# Swapping residues in a nanobody against a bacterial SH3 domain protein

The starting design is a 121-residue nanobody (VHH) modelled with all three CDR loops against its target, a bacterial histone acetyltransferase Rv0428c-like SH3 domain-containing protein.

Target sequence, possibly one domain of the protein: MPPRQNAVAPGDVGKRVSFQYELPNGYVGEAVGILEAWDEPANTYLVRNRDGELVRVPALGVRYGKVIGR

Starting nanobody: QVQLVESGGGSVQAGGSLRLSCAASGVTLSTAAMGWFRQAPGKQREFVAAIFWSSGSTYYADSVKGRFTITRDNAKNTMYLQMDSLKPEDTAVYYCNAKDFGYGSGPKTYWGQGTQVTVSS

Structure prediction before any mutation:
């Protein structure tokens, strides 16, 4: 697993998660919400945030990730 | 020792095509993304395109979407940028970039020396 502090795994679909992540274009962001899906071919987490937006978080770009609550 | 070696730059008339190549050595591509940035005289370096090496997921600047295509050849550790429908505003030095995301404090970033692309009207 490339990111050192990522405690989220694909099996955590359905749980509330928090990510801090970086994209290759230099964008740095956060995604907080329900882990709605794991896109295995793209190696990417799909997180539904409170605004209803589906945020794509590439696993390799994760700087920090955790499951929030149970 | 990381080395990124660009090739394929040159001059072309507007509407033409070029293909850039970047051969990488000394970088752990399995945890990396490779990409292209460009810089025109007097302007800031700007993002063009990138590809996460292992997954193949791609990212494009809006100004090049639909015209440029980034790909990679795993066997040759080489990334390509196919540039179609070129415009004079695409004129710039194009830099190969690699970001190794395998480090906990953030990605380690490497740059090539650049290759000139000139698009004449």
């Amino acid at each position: 697993m490339p990111p050192r502090q990522n405690a989220v795994a694909p099996g955590d679909v359905g749980k509330r998660v928090s990510f801090q992540y970086e994209l290759p274009n230099g964008y740095v962001g956060e995604a907080v919400g329900i882990l709605e899906a794991w896109d295995e071919p793209a190696n990417t987490y799909l997180v539904r945030n409170r605004d209803g937006e589906l945020v794509r978080v590439p696993a390799l770009g994760v700087r920090y990730g955790k499951v929030i609550g149970r | 020792q990381v080395q990124l070696v660009e090739s394929g730059g040159g001059s072309v008339q507007a509407g033409g095509s070029l293909r850039l190549s970047c051969a990488a050595s000394g970088v752990t591509l399995s945890t990396a993304a490779m990409g292209w940035f460009r810089q025109a005289p007097g302007k800031q370096r700007e993002f063009v395109a990138a590809i996460f090496w292992s997954s193949g997921s791609t990212y494009y600047a809006d100004s090049v979407k639909g015209r440029f295509t980034i790909t990679r050849d795993n066997a040759k550790n080489t990334m390509y940028l196919q540039m179609d429908s070129l415009k004079p505003e695409d004129t710039a030095v194009y830099y190969c970039n690699a970001k190794d995301f395998g480090y906990g404090s953030g990605p380690k970033t490497y740059w090539g020396q650049g290759t000139q692309v000139t698009v004449s009207s």

Numbering runs sequentially along each chain, without an antibody scheme. Binder residues A33, A50, F52, Y59 and K99 gather around target P24, while binder F101 lies against target E22, L60 and G61. All structures and binding outcomes here are computed, and none has been tested by experiment.

Each design is built on the current lead, the best design so far, and compared with it.

## S105I

Q: Binder S105 in CDR3 has no lasting contact with the target. What does isoleucine do there?

A: The swap is predicted to be tolerated, without a gain, and is not kept. I105 only grazes target P3, probably too lightly to matter.

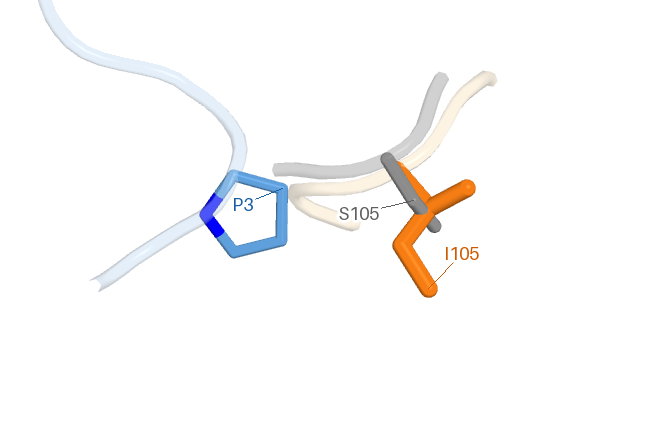
S105I near target P3, with the old side chain gray, the new one orange and target residues blue. Each close-up shows one of several predicted models, with close polar atoms joined by dashes; the text counts only contacts that most of the models share.

## T31N and F52W

Q: Binder T31 in CDR1 brushes target L60, and F52 in CDR2 rests on target P24, P58 and L60. What if they become asparagine and tryptophan?

A: Predicted binding is about the same, so the lead stands. N31 settles against target L60 and W52 adds target G61. Binder A50 loses target P24 and binder S57 loses its hydrogen bond to target A42, which may offset those gains.

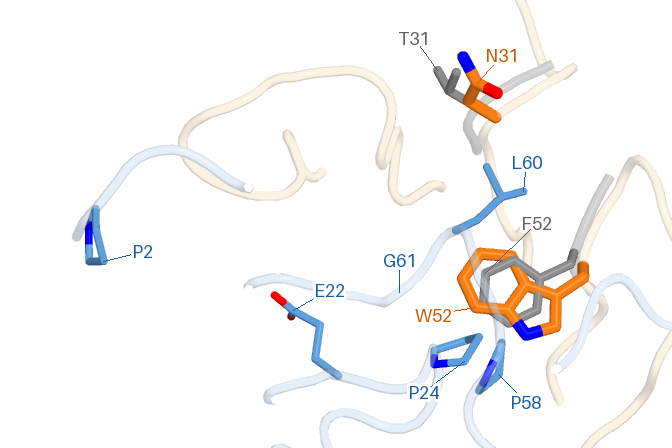
T31N and F52W with target P24, P58, L60 and G61.

## F52W and S105I

Q: Binder F52 covers target P24, P58 and L60, while S105 has no steady partner. How do tryptophan and isoleucine fare together?

A: This design is predicted to bind more tightly and becomes the current lead. W52 covers the same patch and I105 skims target M1, P2 and P3, though binder S57 again loses its hydrogen bond. A broader ring plausibly suits proline and leucine, but neither swap helped in its earlier setting, so the credit belongs to the pair.

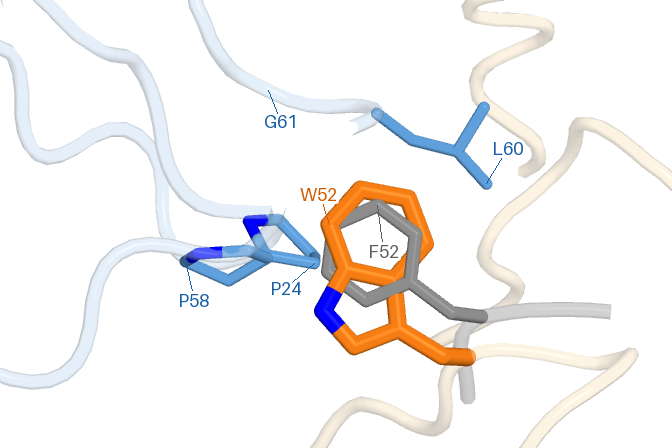
F52W with target P24, P58, L60 and G61.

## F101Q and G104L

Q: In CDR3, binder F101 meets target E22, L60 and G61, and G104 shares a backbone hydrogen bond with target R4. What follows from glutamine and leucine?

A: The pair is predicted to be severely damaging and is dropped. No reliable placement on the target emerges. Losing the aromatic ring is a plausible cause, though this design cannot separate the swaps.

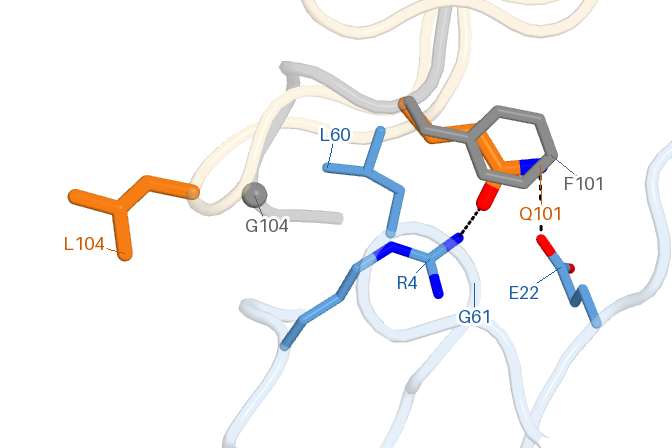
F101Q and G104L with target R4, E22, L60 and G61.

## S55T

Q: Binder S55 in CDR2 sits against target A42. How does threonine compare?

A: It is predicted to be advantageous and joins the current lead. T55 still contacts target A42. Threonine keeps the hydroxyl and adds a methyl group, which may fit more snugly against that small nonpolar residue.

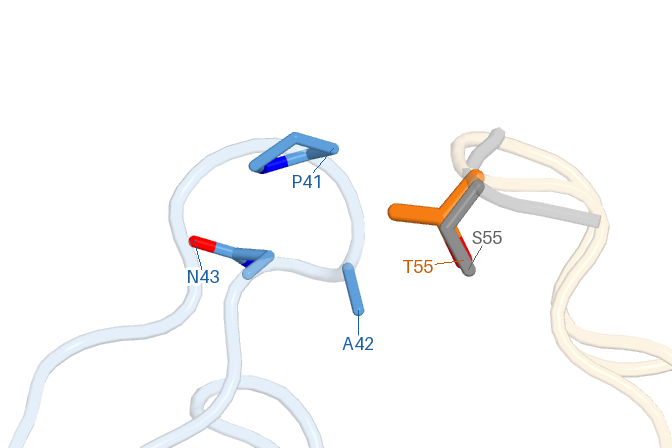
S55T with target P41, A42 and N43.

## S57K

Q: Binder S57 in CDR2 now touches target A42 only lightly. What happens with lysine?

A: The design is predicted to bind far more weakly and is set aside. K57 finds no steady partner, although binder A50 regains target P24. A long, charged chain may be hard to accommodate, but the contacts do not explain so large a loss.

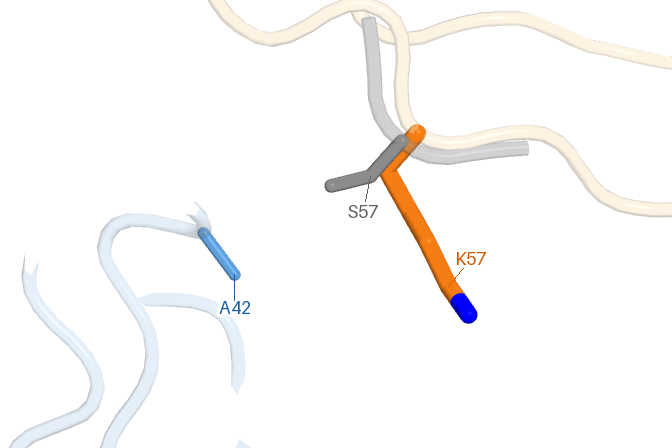
S57K beside target A42.

## A33P

Q: Binder A33 in CDR1 lies against target P24. What does proline do in its place?

A: Predicted binding is much weaker, with no dependable bound arrangement, so alanine stays. Proline restricts the backbone and removes an amide hydrogen, which could distort this central part of the interface.

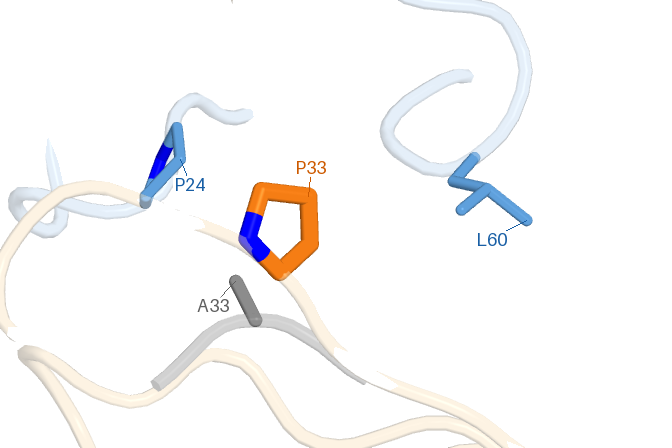
A33P with target P24 and L60.

## G104Y

Q: In the current lead, binder G104 in CDR3 makes no persistent target contact. What comes of tyrosine?

A: The swap is predicted to be neutral and is not retained. Y104 leans on target P3 and forms a backbone hydrogen bond with target R4, while binder K99 loses its packing against target P24. The added contacts bring no net benefit.

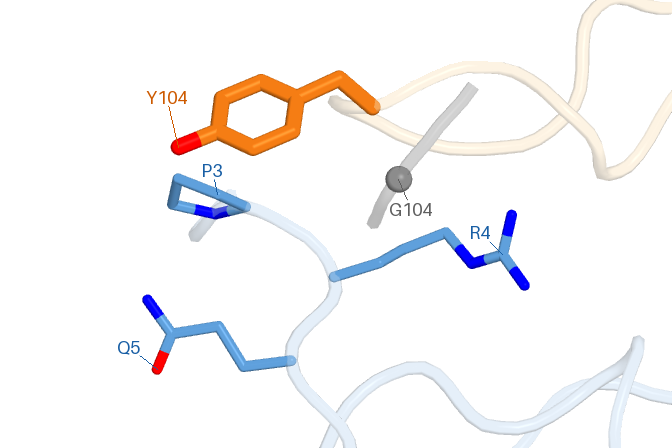
G104Y with target P3, R4 and Q5.

## I105M

Q: Binder I105 makes only glancing contact with target R63 in the current lead. Does methionine change anything?

A: Predicted binding hardly moves, and isoleucine stays. M105 rests against target P3, suggesting that either nonpolar side chain can serve near the target's N-terminus.

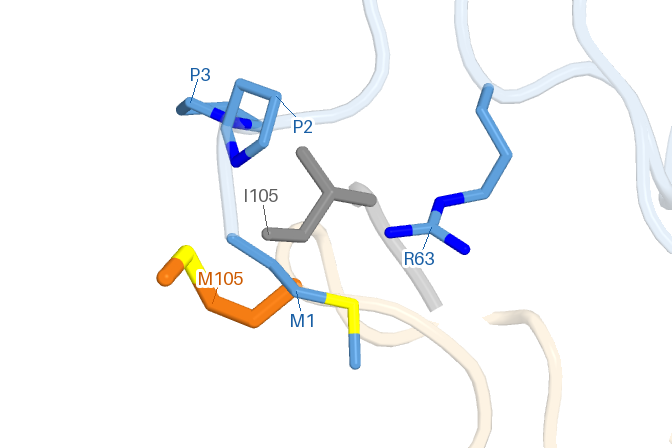
I105M with target M1, P2, P3 and R63.

## S30F and W52L

Q: Binder S30 in CDR1 grazes target L60, and W52 spans target P24, P58 and L60. What about phenylalanine at 30 and leucine at 52?

A: Together they are predicted to be very damaging, and neither is kept. The nanobody has no convincing position on the target. Leucine may cover the patch poorly, or phenylalanine may crowd its edge, or both.

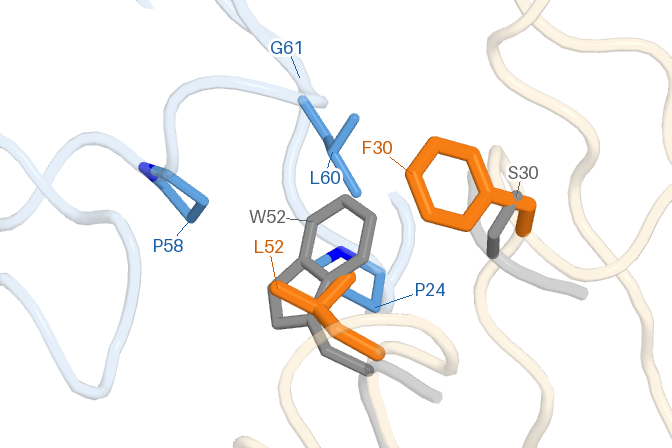
S30F and W52L with target P24, P58, L60 and G61.

## T55N

Q: Binder T55 nestles against target A42. How does asparagine fare?

A: The design is predicted to bind more weakly, so threonine remains. N55 keeps the contact and even adds a hydrogen bond to the backbone of target A42. That bond may not repay the cost of taking an amide out of water and losing threonine's methyl group.

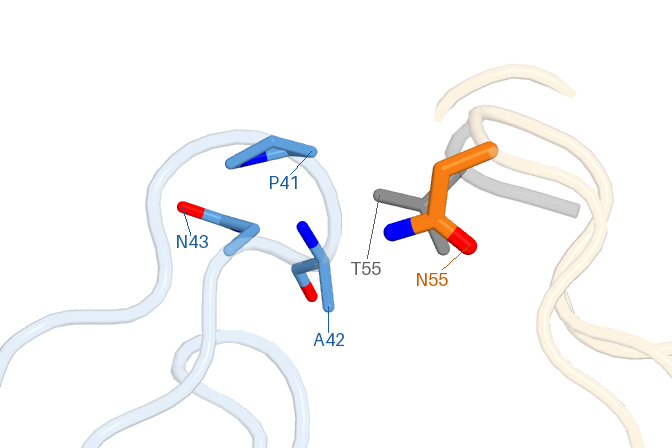
T55N with target P41, A42 and N43.

## G104L

Q: Binder G104 still lacks a steady partner. What does leucine do by itself?

A: This design is predicted to bind more tightly and takes over as the current lead. The backbones of binder L104 and Y103 hydrogen-bond to target R4, and binder I105 settles onto target P3, while binder K99 loses its packing against target P24.

Leucine may steady the loop in a useful shape, since tyrosine made the same bond at 104 without recruiting its neighbours. The result also points to F101Q as the likely problem in the earlier pair.

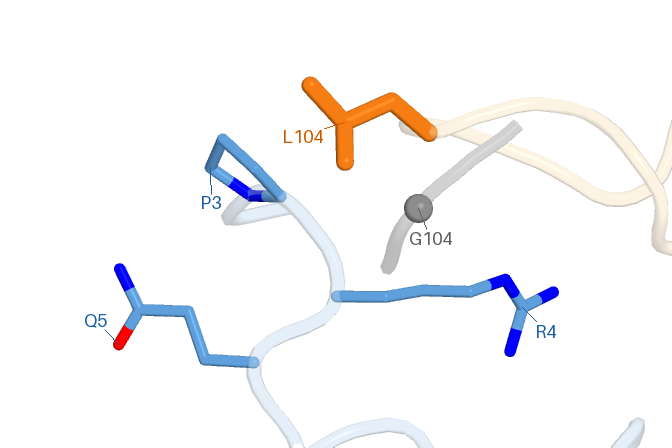
G104L with target P3, R4 and Q5.

## Y59W

Q: Binder Y59 in CDR2 lies across target L23 and P24. What is the effect of tryptophan?

A: A large loss of binding is predicted, and tyrosine stays. W59 keeps target L23 but trades P24 for P58. Binder A50 and K99 close in on target P24, while binder T31 loses target L60. The larger ring seems to shift how the nanobody sits.

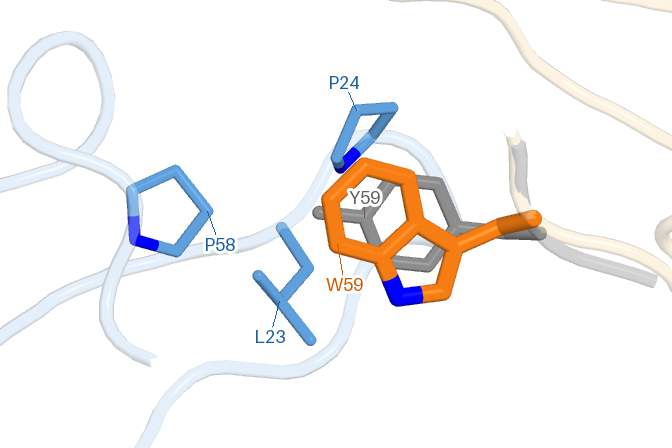
Y59W with target L23, P24 and P58.

## S54G

Q: Binder S54 in CDR2 just reaches target L60. What if glycine removes its side chain?

A: The swap is predicted to be tolerated, and the lead is unchanged. G54 has no regular target contact, so the serine probably contributes little.

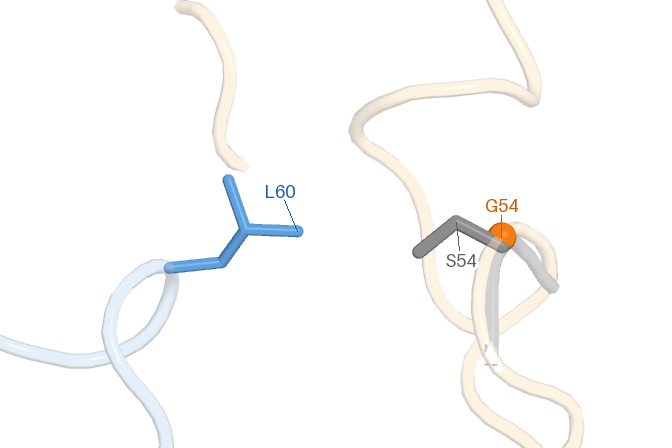
S54G beside target L60.

## G106A

Q: Binder G106 in CDR3 brushes target M1 and R4. How does alanine compare?

A: It is predicted to be damaging and is not adopted. A106 holds no steady contact with the target. The loop may need a backbone shape that glycine adopts more easily.

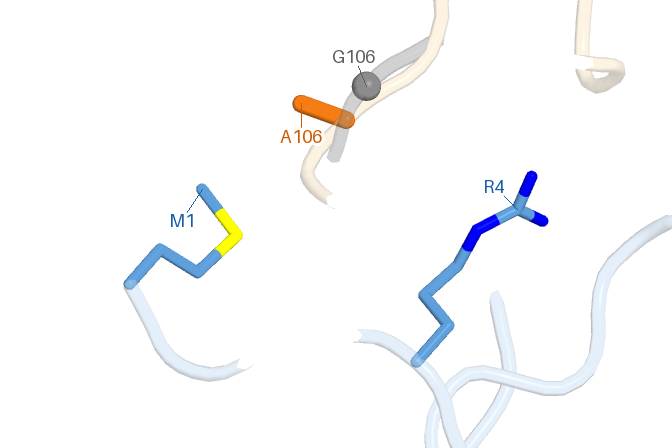
G106A with target M1 and R4.

## T55K

Q: Binder T55 contacts target A42, in a short helix. What does lysine do here?

A: Weaker binding is predicted, so threonine stays. K55 reaches target N43 as well as A42, and binder A50 regains target P24. A long, flexible, charged chain probably fits this spot less well than a compact one.

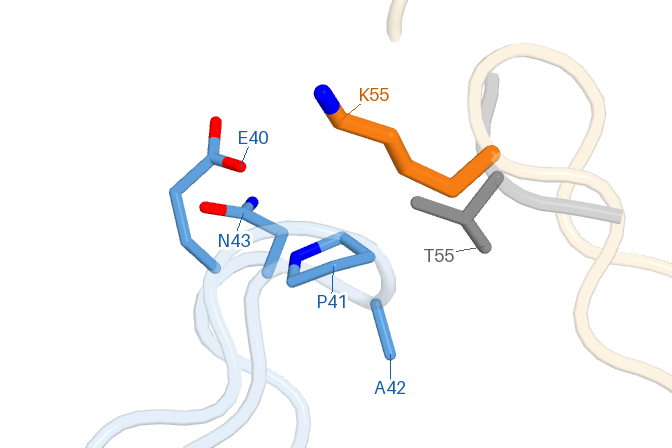
T55K with target E40, P41, A42 and N43.

## W52F

Q: Binder W52 covers target P24, P58 and L60. What happens on returning to phenylalanine?

A: The design is predicted to bind more weakly, and tryptophan is retained. F52 touches the same residues, and binder A50 regains target P24. This swap isolates tryptophan's benefit in the current lead, probably from fuller coverage of the nonpolar patch.

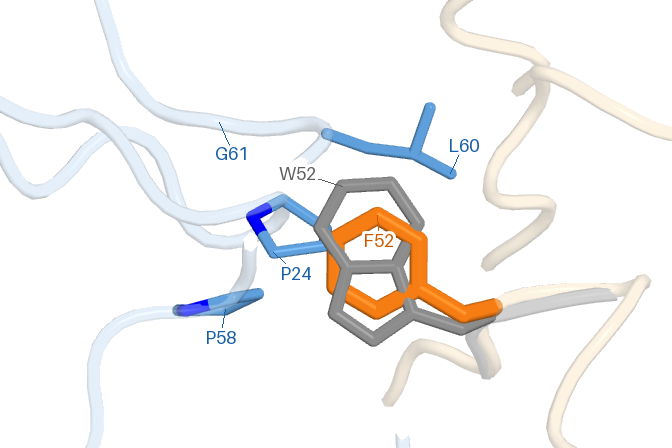
W52F with target P24, P58, L60 and G61.

## G106Y

Q: Binder G106 sits lightly against target M1 and R4. What follows from tyrosine?

A: The swap is predicted to be damaging, and glycine stays. Y106 meets target M1 and R63, and the loop's contacts rearrange. Binder L104 exchanges its bond to target R4 for contact with M1, binder I105 leaves target P3 for a backbone bond with P2, and binder Y103 now bonds to the backbone of target R4. Since alanine also loses ground, the loop's shape likely depends on glycine.

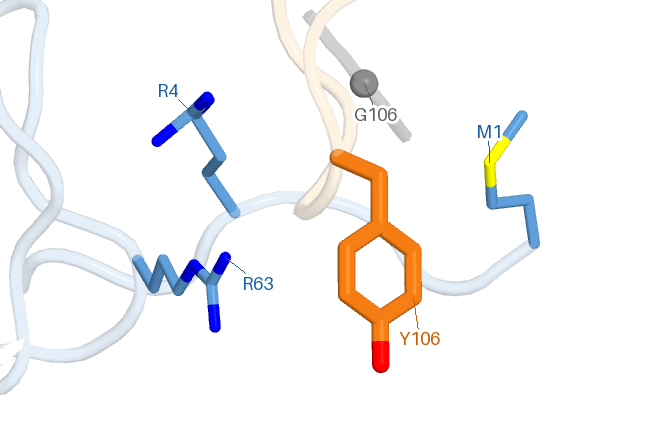
G106Y with target M1, R4 and R63.

## The final design

The best design overall carries F52W, S55T, G104L and S105I. It is predicted to bind far more tightly than the start, with a confidently modelled interface.

Final sequence: QVQLVESGGGSVQAGGSLRLSCAASGVTLSTAAMGWFRQAPGKQREFVAAIWWSTGSTYYADSVKGRFTITRDNAKNTMYLQMDSLKPEDTAVYYCNAKDFGYLIGPKTYWGQGTQVTVSS

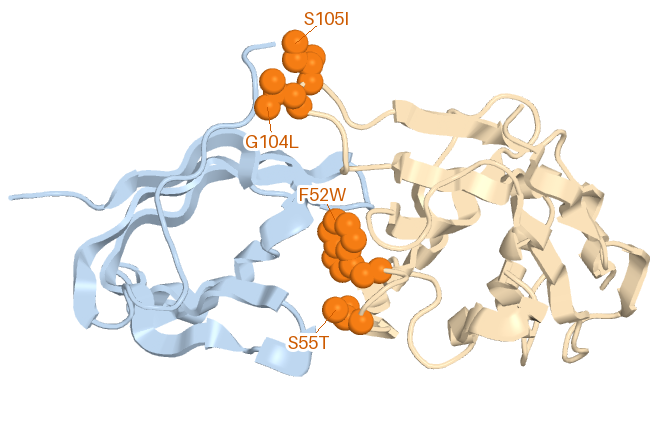
The whole final complex, with the target pale blue, the binder pale orange and side chains that differ from the start as orange spheres.

## What this target wants from a binder

The predictions favor aromatic cover over the nonpolar surface around target L23, P24, P58 and L60: tryptophan at binder position 52, tyrosine at 59 and probably phenylalanine at 101. Beside them, the small binder A33 touches target P24, and binder K99 hydrogen-bonds to that proline's backbone.

Against target A42, they favor a compact threonine at binder 55. Along target P3 and R4, they favor a CDR3 that offers backbone hydrogen bonds, with leucine at 104, a nonpolar residue such as isoleucine at 105, and glycine at 106.

In the binder, they disfavor proline at 33, lysine at 55 or 57, asparagine at 55, tryptophan at 59, and alanine or tyrosine at 106. Extra contacts alone do not ensure tighter predicted binding, and a larger side chain seems to help only where it suits the local surface and loop shape.